The target is a RelB/DinJ family antitoxin from a type II toxin-antitoxin system of Treponema, or possibly one domain of it: MANSLVQVRVDDKLKDEVTAIYDQLGLDLSTAVRIFFKRSVAEKGIPFAMKIDYNNKKDIIRKRDSVKHS

The starting design is a helical minibinder of 89 residues: SREEKRRRLAKKLLKQAKALKAEAEAKIKATGSKKKRAELIKIYILLQIIIMILKYLLTKNDLSPAKADRVVRKIKRVVKRLMRKVAAL

Structure prediction before any mutation:
Amino acid sequence: MANSLVQVRVDDKLKDEVTAIYDQLGLDLSTAVRIFFKRSVAEKGIPFAMKIDYNNKKDIIRKRDSVKHS
Amino acid sequence: SREEKRRRLAKKLLKQAKALKAEAEAKIKATGSKKKRAELIKIYILLQIIIMILKYLLTKNDLSPAKADRVVRKIKRVVKRLMRKVAAL
């Protein structure tokens, strides 16, 4: 079966921080990415709650969703 | 069996992680401290990652048994630590 390579360029600090997160969970980065992809397919979407229980009036993340122009 | 024990532990951890996520969320809404809220948000996000991994492990995952066991053991340690942190915040 054919495999494909997905490469992502990240700055060094981000790479160090995310590596540390997954190391504490017993995962290397490539495995963590594959899990994220598989869960995204299973959920047919982002497998995290991206909201927002604290976005009542302040709307920190929703501002970025509204980058679109009216 | 070993796999059966791992699955029971993963199910237990999933329940614990979901409950802790709900507790963190409640404290995020209740706290007036910006510093405590920022720390609770970091914990909340990490718990979402842990829940994603546990859901993956409880379906037909592709990890070797040895790697799956290691992941579950490390998640157990992390969840215990996060429980203490949330209780203190």

The site on the target includes a helical stretch from Ile21 to Leu25, the following loop through Gly26 and Leu27, a helix bearing Ile35, Phe36, Lys38 and Arg39, and a loop containing Pro47, Phe48 and Ala49. The binder meets this partly hydrophobic surface mainly with its second and third helices. All structures and binding outcomes described here come from computation, not measurement. Each candidate is made from, and compared with, the working design, meaning the best one so far.

## Position 74

K74F is predicted to diminish binding sharply. In the starting design, Lys74 of the binder's third helix lies against the target's Gln24, Leu25 and Gly26, whereas the candidate cannot be placed reliably on the target. A flexible, positively charged side chain may suit the exposed carbonyls at the end of a target helix better than a rigid ring does.

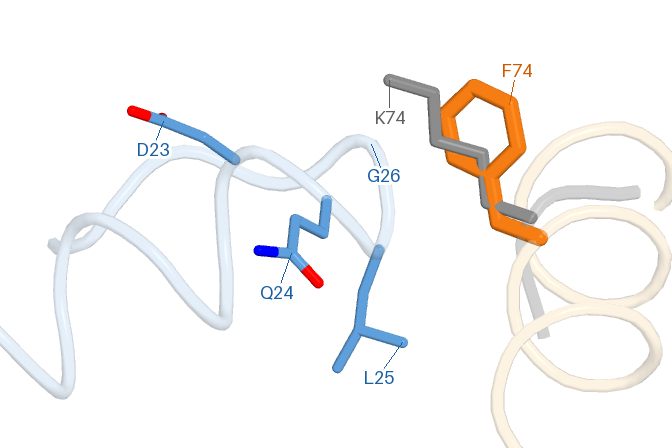
K74F beside the target's Asp23, Gln24, Leu25 and Gly26, with the old side chain in gray, the new one in orange and target residues in blue. The close-ups each come from a single predicted structure, whose polar contacts are dashed; a bond that most other predictions lack is treated as absent in the text.

## Position 71

With V71E, predicted affinity is much lower. Val71, also on the binder's third helix, rests on the target's Gly26 and Leu27, and with glutamate the binding mode becomes uncertain. A longer, charged side chain probably fits poorly into this close, nonpolar contact.

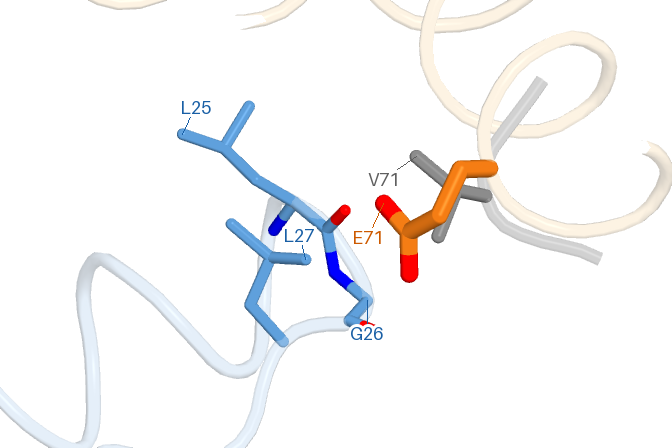
V71E with the target's Leu25, Gly26 and Leu27.

## Position 49

I49M comes out behind in the prediction. From the binder's second helix, Ile49 touches the target's Tyr22 and Phe48. Methionine keeps Tyr22 but trades Phe48 for Ile21, and the binder's Met52 also loses Phe48. Both side chains are hydrophobic, so the likely difference is shape, with branched isoleucine better at holding the target's aromatic ring.

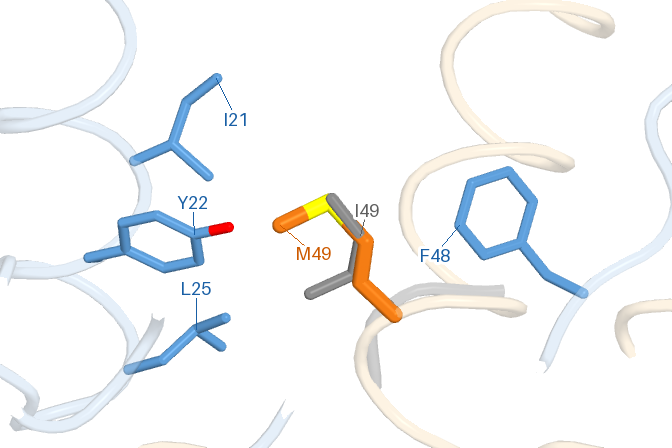
I49M with the target's Ile21, Tyr22, Leu25 and Phe48.

## Position 78

V78Y lowers predicted affinity by a wide margin. Val78, on the binder's third helix, contacts the target's Gln24 and Leu25, while tyrosine retains only Leu25. The larger ring adds no new partner and may crowd the meeting of the two helices.

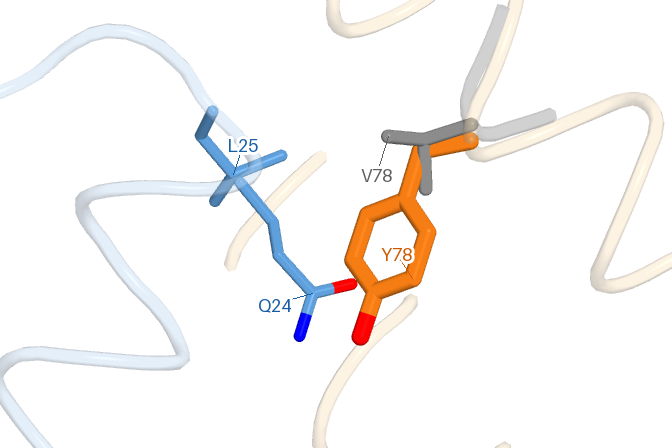
V78Y opposite the target's Gln24 and Leu25.

## Position 56

Y56L falls far behind in the prediction. Tyr56 of the binder's second helix spreads across the target's Ile35, Lys38 and Arg39, but the leucine candidate has no dependable bound arrangement. An aromatic face can cover both a hydrophobic side chain and the long stems of basic residues, which leucine is presumably too small to do.

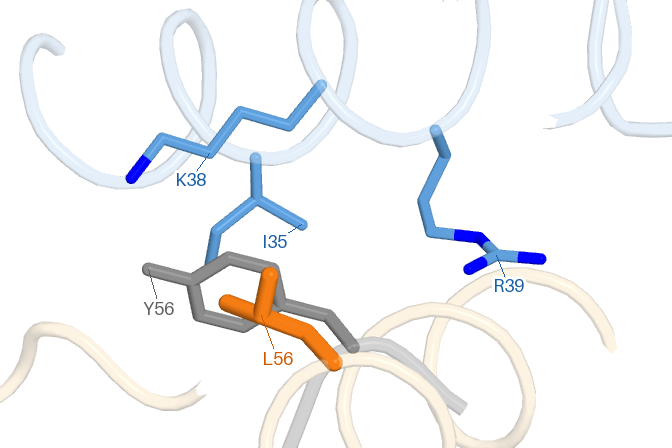
Y56L with the target's Ile35, Lys38 and Arg39.

## Positions 48, 49 and 55

Q48F/I49Y/K55E is predicted to diminish binding greatly. All three positions lie on the binder's second helix. Gln48 contacts the target's Phe48 and Ala49 and hydrogen-bonds to the Ala49 backbone, Ile49 meets the target's Tyr22 and Phe48, and Lys55 grazes its Arg39 and Glu43. The candidate's placement is unresolved. Added bulk and the charge reversal near Glu43 are both plausible causes, but their effects cannot be separated.

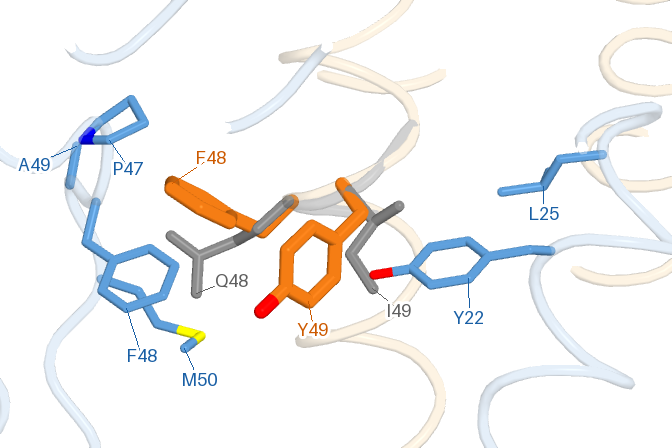
Q48F and I49Y with the target's Tyr22, Leu25 and Pro47 to Met50.

## Position 52

Predicted affinity is lower with M52Y. On the binder's second helix, Met52 nestles among the target's Phe36, Arg39, Pro47 and Phe48. Tyrosine keeps these partners, adds Ile35 and forms a hydrogen bond to the target's Tyr22, so the contacts do not explain the loss. Flexible methionine may simply fill the pocket with less strain.

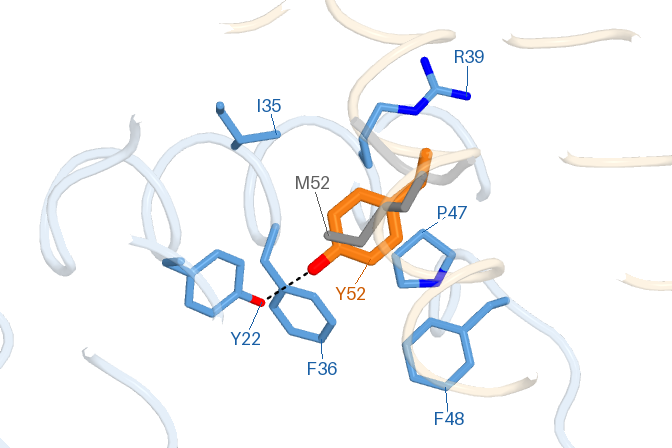
M52Y among the target's Tyr22, Ile35, Phe36, Arg39, Pro47 and Phe48.

## Positions 28, 74 and 75

I28L/K74Q/I75R comes out far behind in the prediction. Ile28 of the binder's first helix touches the target's Tyr54. On the binder's third helix, Lys74 covers the target's Gln24 to Gly26 and Ile75 brushes Leu25. No credible complex emerges for the candidate. Losing the lysine, as in K74F, could contribute, as could a charge beside Leu25, but no substitution can be singled out.

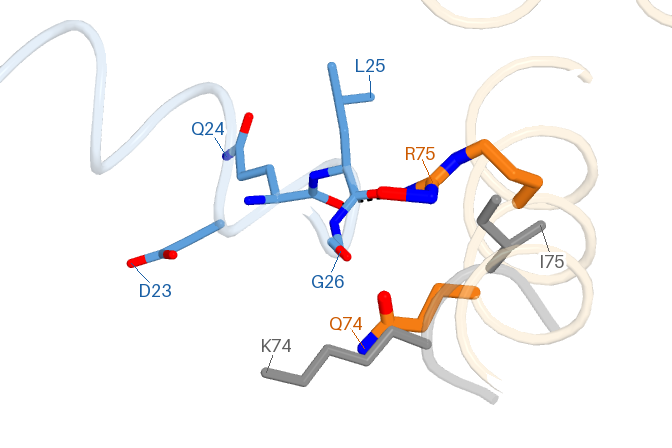
K74Q and I75R near the target's Asp23, Gln24, Leu25 and Gly26.

## Position 81

R81T leaves predicted affinity about the same, and it is not retained. Arg81, further along the binder's third helix, hydrogen-bonds to the target's Gln24, while the shorter threonine makes no lasting contact. This peripheral bond seems to contribute little, perhaps because water can replace it.

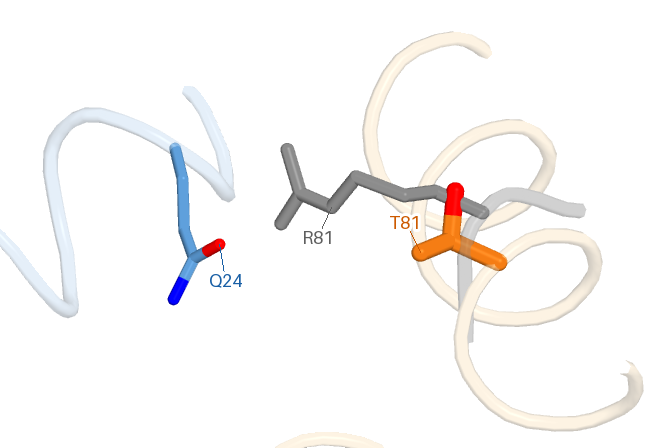
R81T and the target's Gln24.

## Position 75

I75L is predicted to diminish binding substantially. On the binder's third helix, leucine presses against the target's Leu25, which Ile75 only skims. However, the binder's Ile50 and Val78 lose their contacts with Leu25, and its Lys74 loses the target's Gln24. A small change in branching appears to improve one contact while unsettling the surrounding cluster.

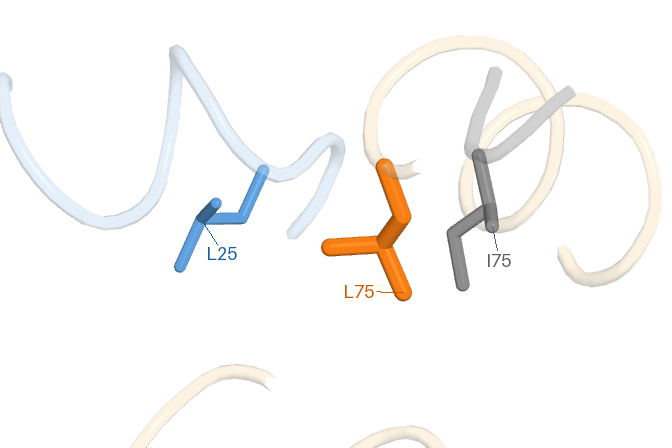
I75L beside the target's Leu25.

## Position 45

I45D is predicted to boost binding, and this candidate becomes the working design. Neither isoleucine nor aspartate at this position on the binder's second helix makes a persistent contact with the target, so direct contacts do not account for the gain. Removing a hydrophobic side chain, or adding negative charge to a very basic binder, may help indirectly.

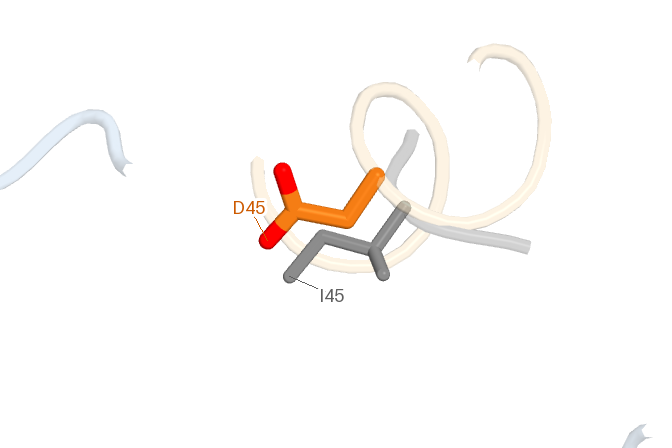
I45D, with no target residue close enough to be drawn.

## Position 48

Q48N, made on the design carrying I45D, comes out level in the prediction and is set aside. The binder's shorter asparagine still touches the target's Phe48 but loses Ala49, including the backbone hydrogen bond. The binder's Lys55 also slips off the target's Arg39, and its Tyr56 off Lys38. These contacts appear dispensable, at least while a small polar residue remains against Phe48.

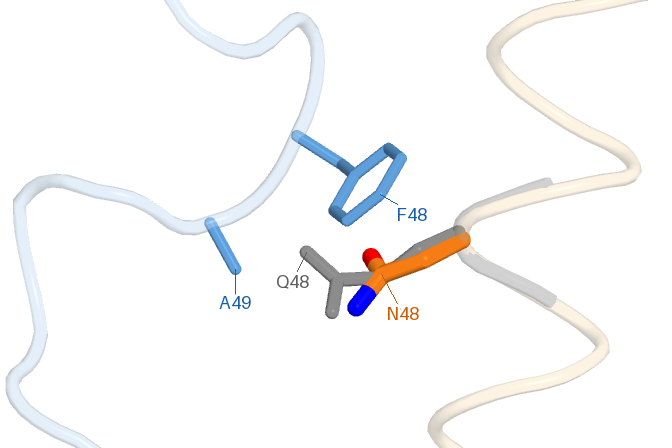
Q48N with the target's Phe48 and Ala49.

## Positions 44, 48 and 71

For Y44L/Q48I/V71F, predicted affinity is far lower. In the working design, Tyr44 of the binder's second helix rests on the target's Ile52, Gln48 engages the target's Phe48 and Ala49, and Val71 sits on its Gly26 and Leu27. The candidate finds no convincing position on the target. Crowding at position 71 would be consistent with V71E, though either of the other substitutions could be responsible.

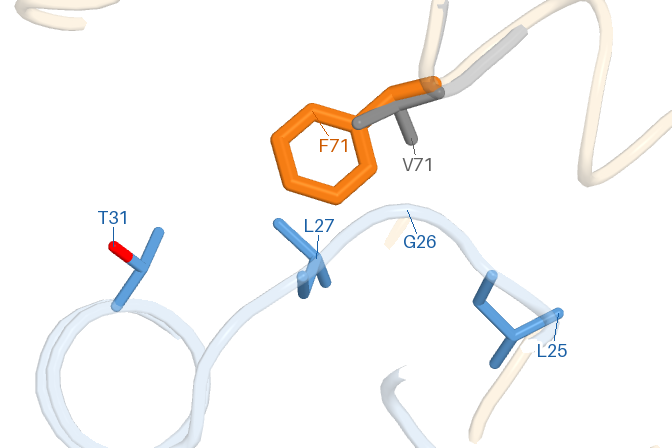
V71F, with the candidate laid onto the earlier design's pose, near the target's Leu25, Gly26, Leu27 and Thr31.

## Position 44

Y44R is predicted to diminish binding. The binder's Tyr44 offers a ring to the target's Ile52, whereas arginine gives up that contact and only grazes the target's Lys51. The likely cost is the exchange of hydrophobic packing for proximity between like charges.

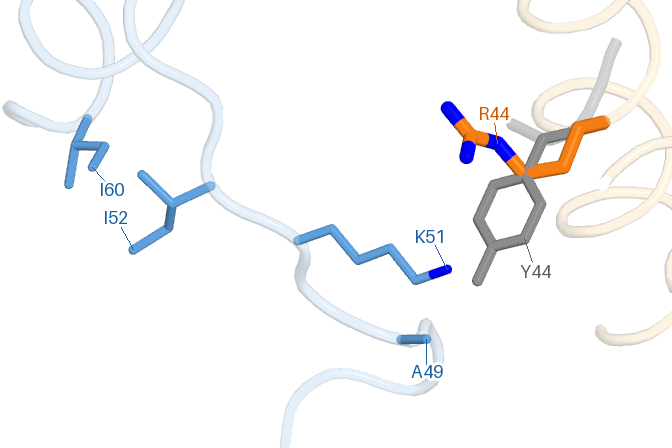
Y44R with the target's Ala49, Lys51, Ile52 and Ile60.

## Positions 70, 71 and 81

R70N/V71W/R81T trails the working design by a large margin in the prediction. Along the binder's third helix, Arg70 lightly touches the target's Gly26, Val71 meets Gly26 and Leu27, and Arg81 bonds to Gln24. The candidate's binding mode is undetermined. Since R81T alone was neutral and every larger residue at position 71 has accompanied a steep predicted loss, tryptophan is the leading suspect, although it is not tested alone.

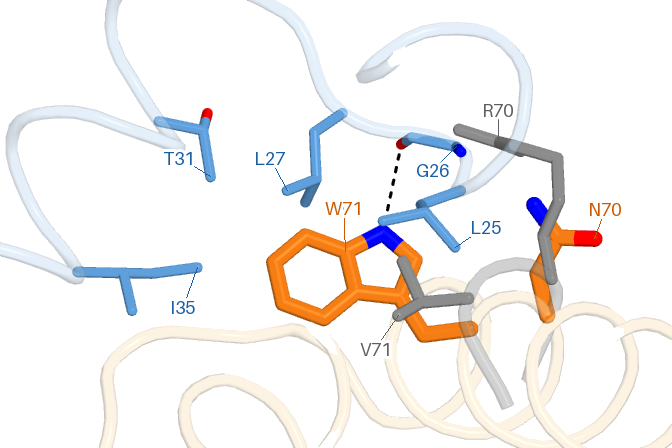
V71W and R70N near the target's Leu25, Gly26, Leu27, Thr31 and Ile35.

## Position 70

R70K makes no appreciable difference to predicted binding, and the working design keeps its arginine. Both side chains make only glancing contact with the target's Gly26. The swap preserves the positive charge and leaves the interface much as it was.

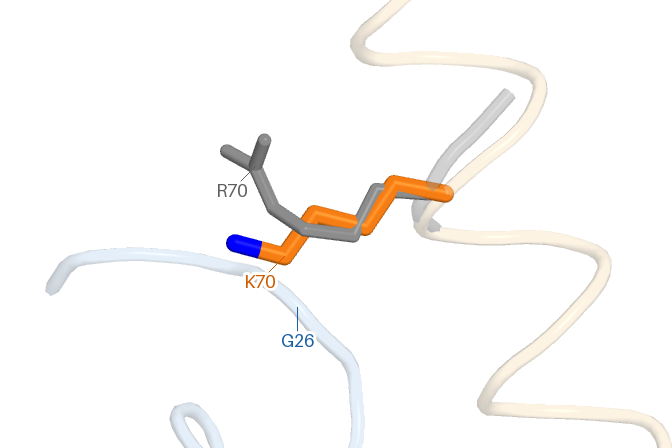
R70K near the target's Gly26.

## Position 5

With K5A, predicted affinity is essentially unchanged, so the substitution is not carried forward. This position on the binder's first helix has no stable contact with the target as either lysine or alanine. The binder's Val78 loses its contact with the target's Gln24, apparently at little cost.

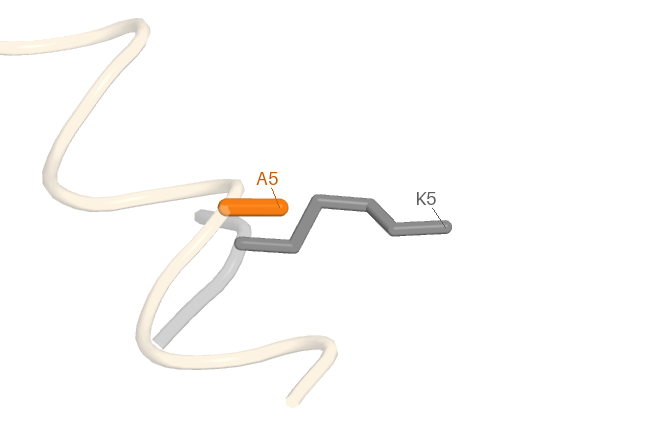
K5A, with no target residue near enough to appear.

## Positions 35, 46 and 53

K35R/L46F/I53V comes out ahead in the prediction and becomes the working design. All three positions are on the binder's second helix. Position 35 has no regular target contact before or after. Phe46 sits firmly against the target's Ile21, Gln24 and Leu25, which Leu46 only brushed. Val53 keeps the target's Leu27 but gives up the Tyr22 and Leu25 contacts of Ile53, and the binder's Val78 also loses Leu25. A larger residue and a smaller one may together redistribute the packing around Leu25 favorably, but no substitution can be credited individually.

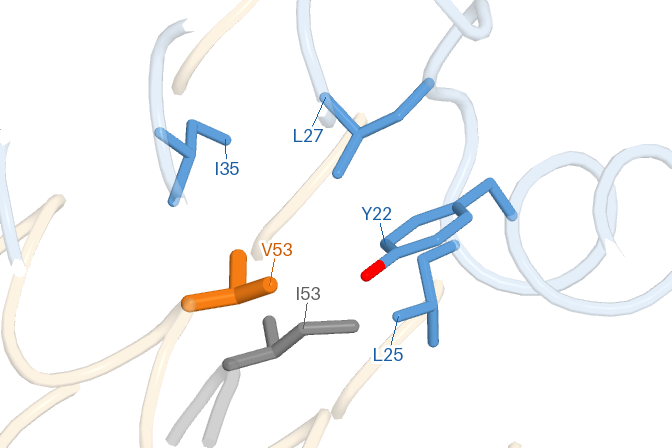
I53V with the target's Tyr22, Leu25, Leu27 and Ile35.

## The final design and its interface

The best design overall carries K35R/I45D/L46F/I53V. Its predicted affinity is much higher than that of the starting design, and its interface is modelled with confidence.

Its sequence is: SREEKRRRLAKKLLKQAKALKAEAEAKIKATGSKRKRAELIKIYDFLQIIIMVLKYLLTKNDLSPAKADRVVRKIKRVVKRLMRKVAAL

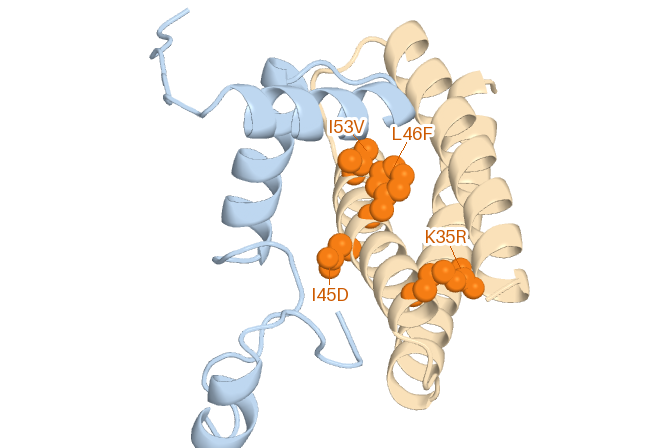
The whole final complex, with the target in pale blue, the binder in pale orange and the side chains that differ from the start as orange spheres.

The predictions favor a closely fitted hydrophobic face on the binder's second helix. Phe46 and Ile50 meet the target's Leu25, with Phe46 also covering Ile21 and Gln24, and Val53 rests on Leu27. Branched Ile49 bridges the target's Tyr22 and Phe48. Flexible Met52 fills the pocket formed by the target's Ile35, Phe36, Arg39, Pro47 and Phe48, while aromatic Tyr56 lies across Ile35, Lys38 and Arg39. On the binder's third helix, the preference is for a small nonpolar Val71 against the target's Leu27, a long basic Lys74 over Gln24 to Gly26, and branched Ile75 and Val78 nearby.

Polar contacts line the margins. The binder's Lys55 forms a salt bridge with the target's Glu43, and its Lys67 hydrogen-bonds to Thr31, though neither is tested alone. The hydrogen bonds from the binder's Gln48 to the target's Ala49 and from Arg81 to Gln24 can each be lost with little predicted effect. Outside the main contacts, the predictions prefer aspartate to isoleucine at binder position 45, and tyrosine to arginine at position 44.

The changes to avoid, according to the predictions, are aromatic rings at binder positions 52, 74 and 78, charge and probably bulk at 71, leucine in place of Tyr56, and reshaping of the isoleucines at 49 and 75. Added size or contact appears to help against this target only where the neighboring side chains can accommodate it.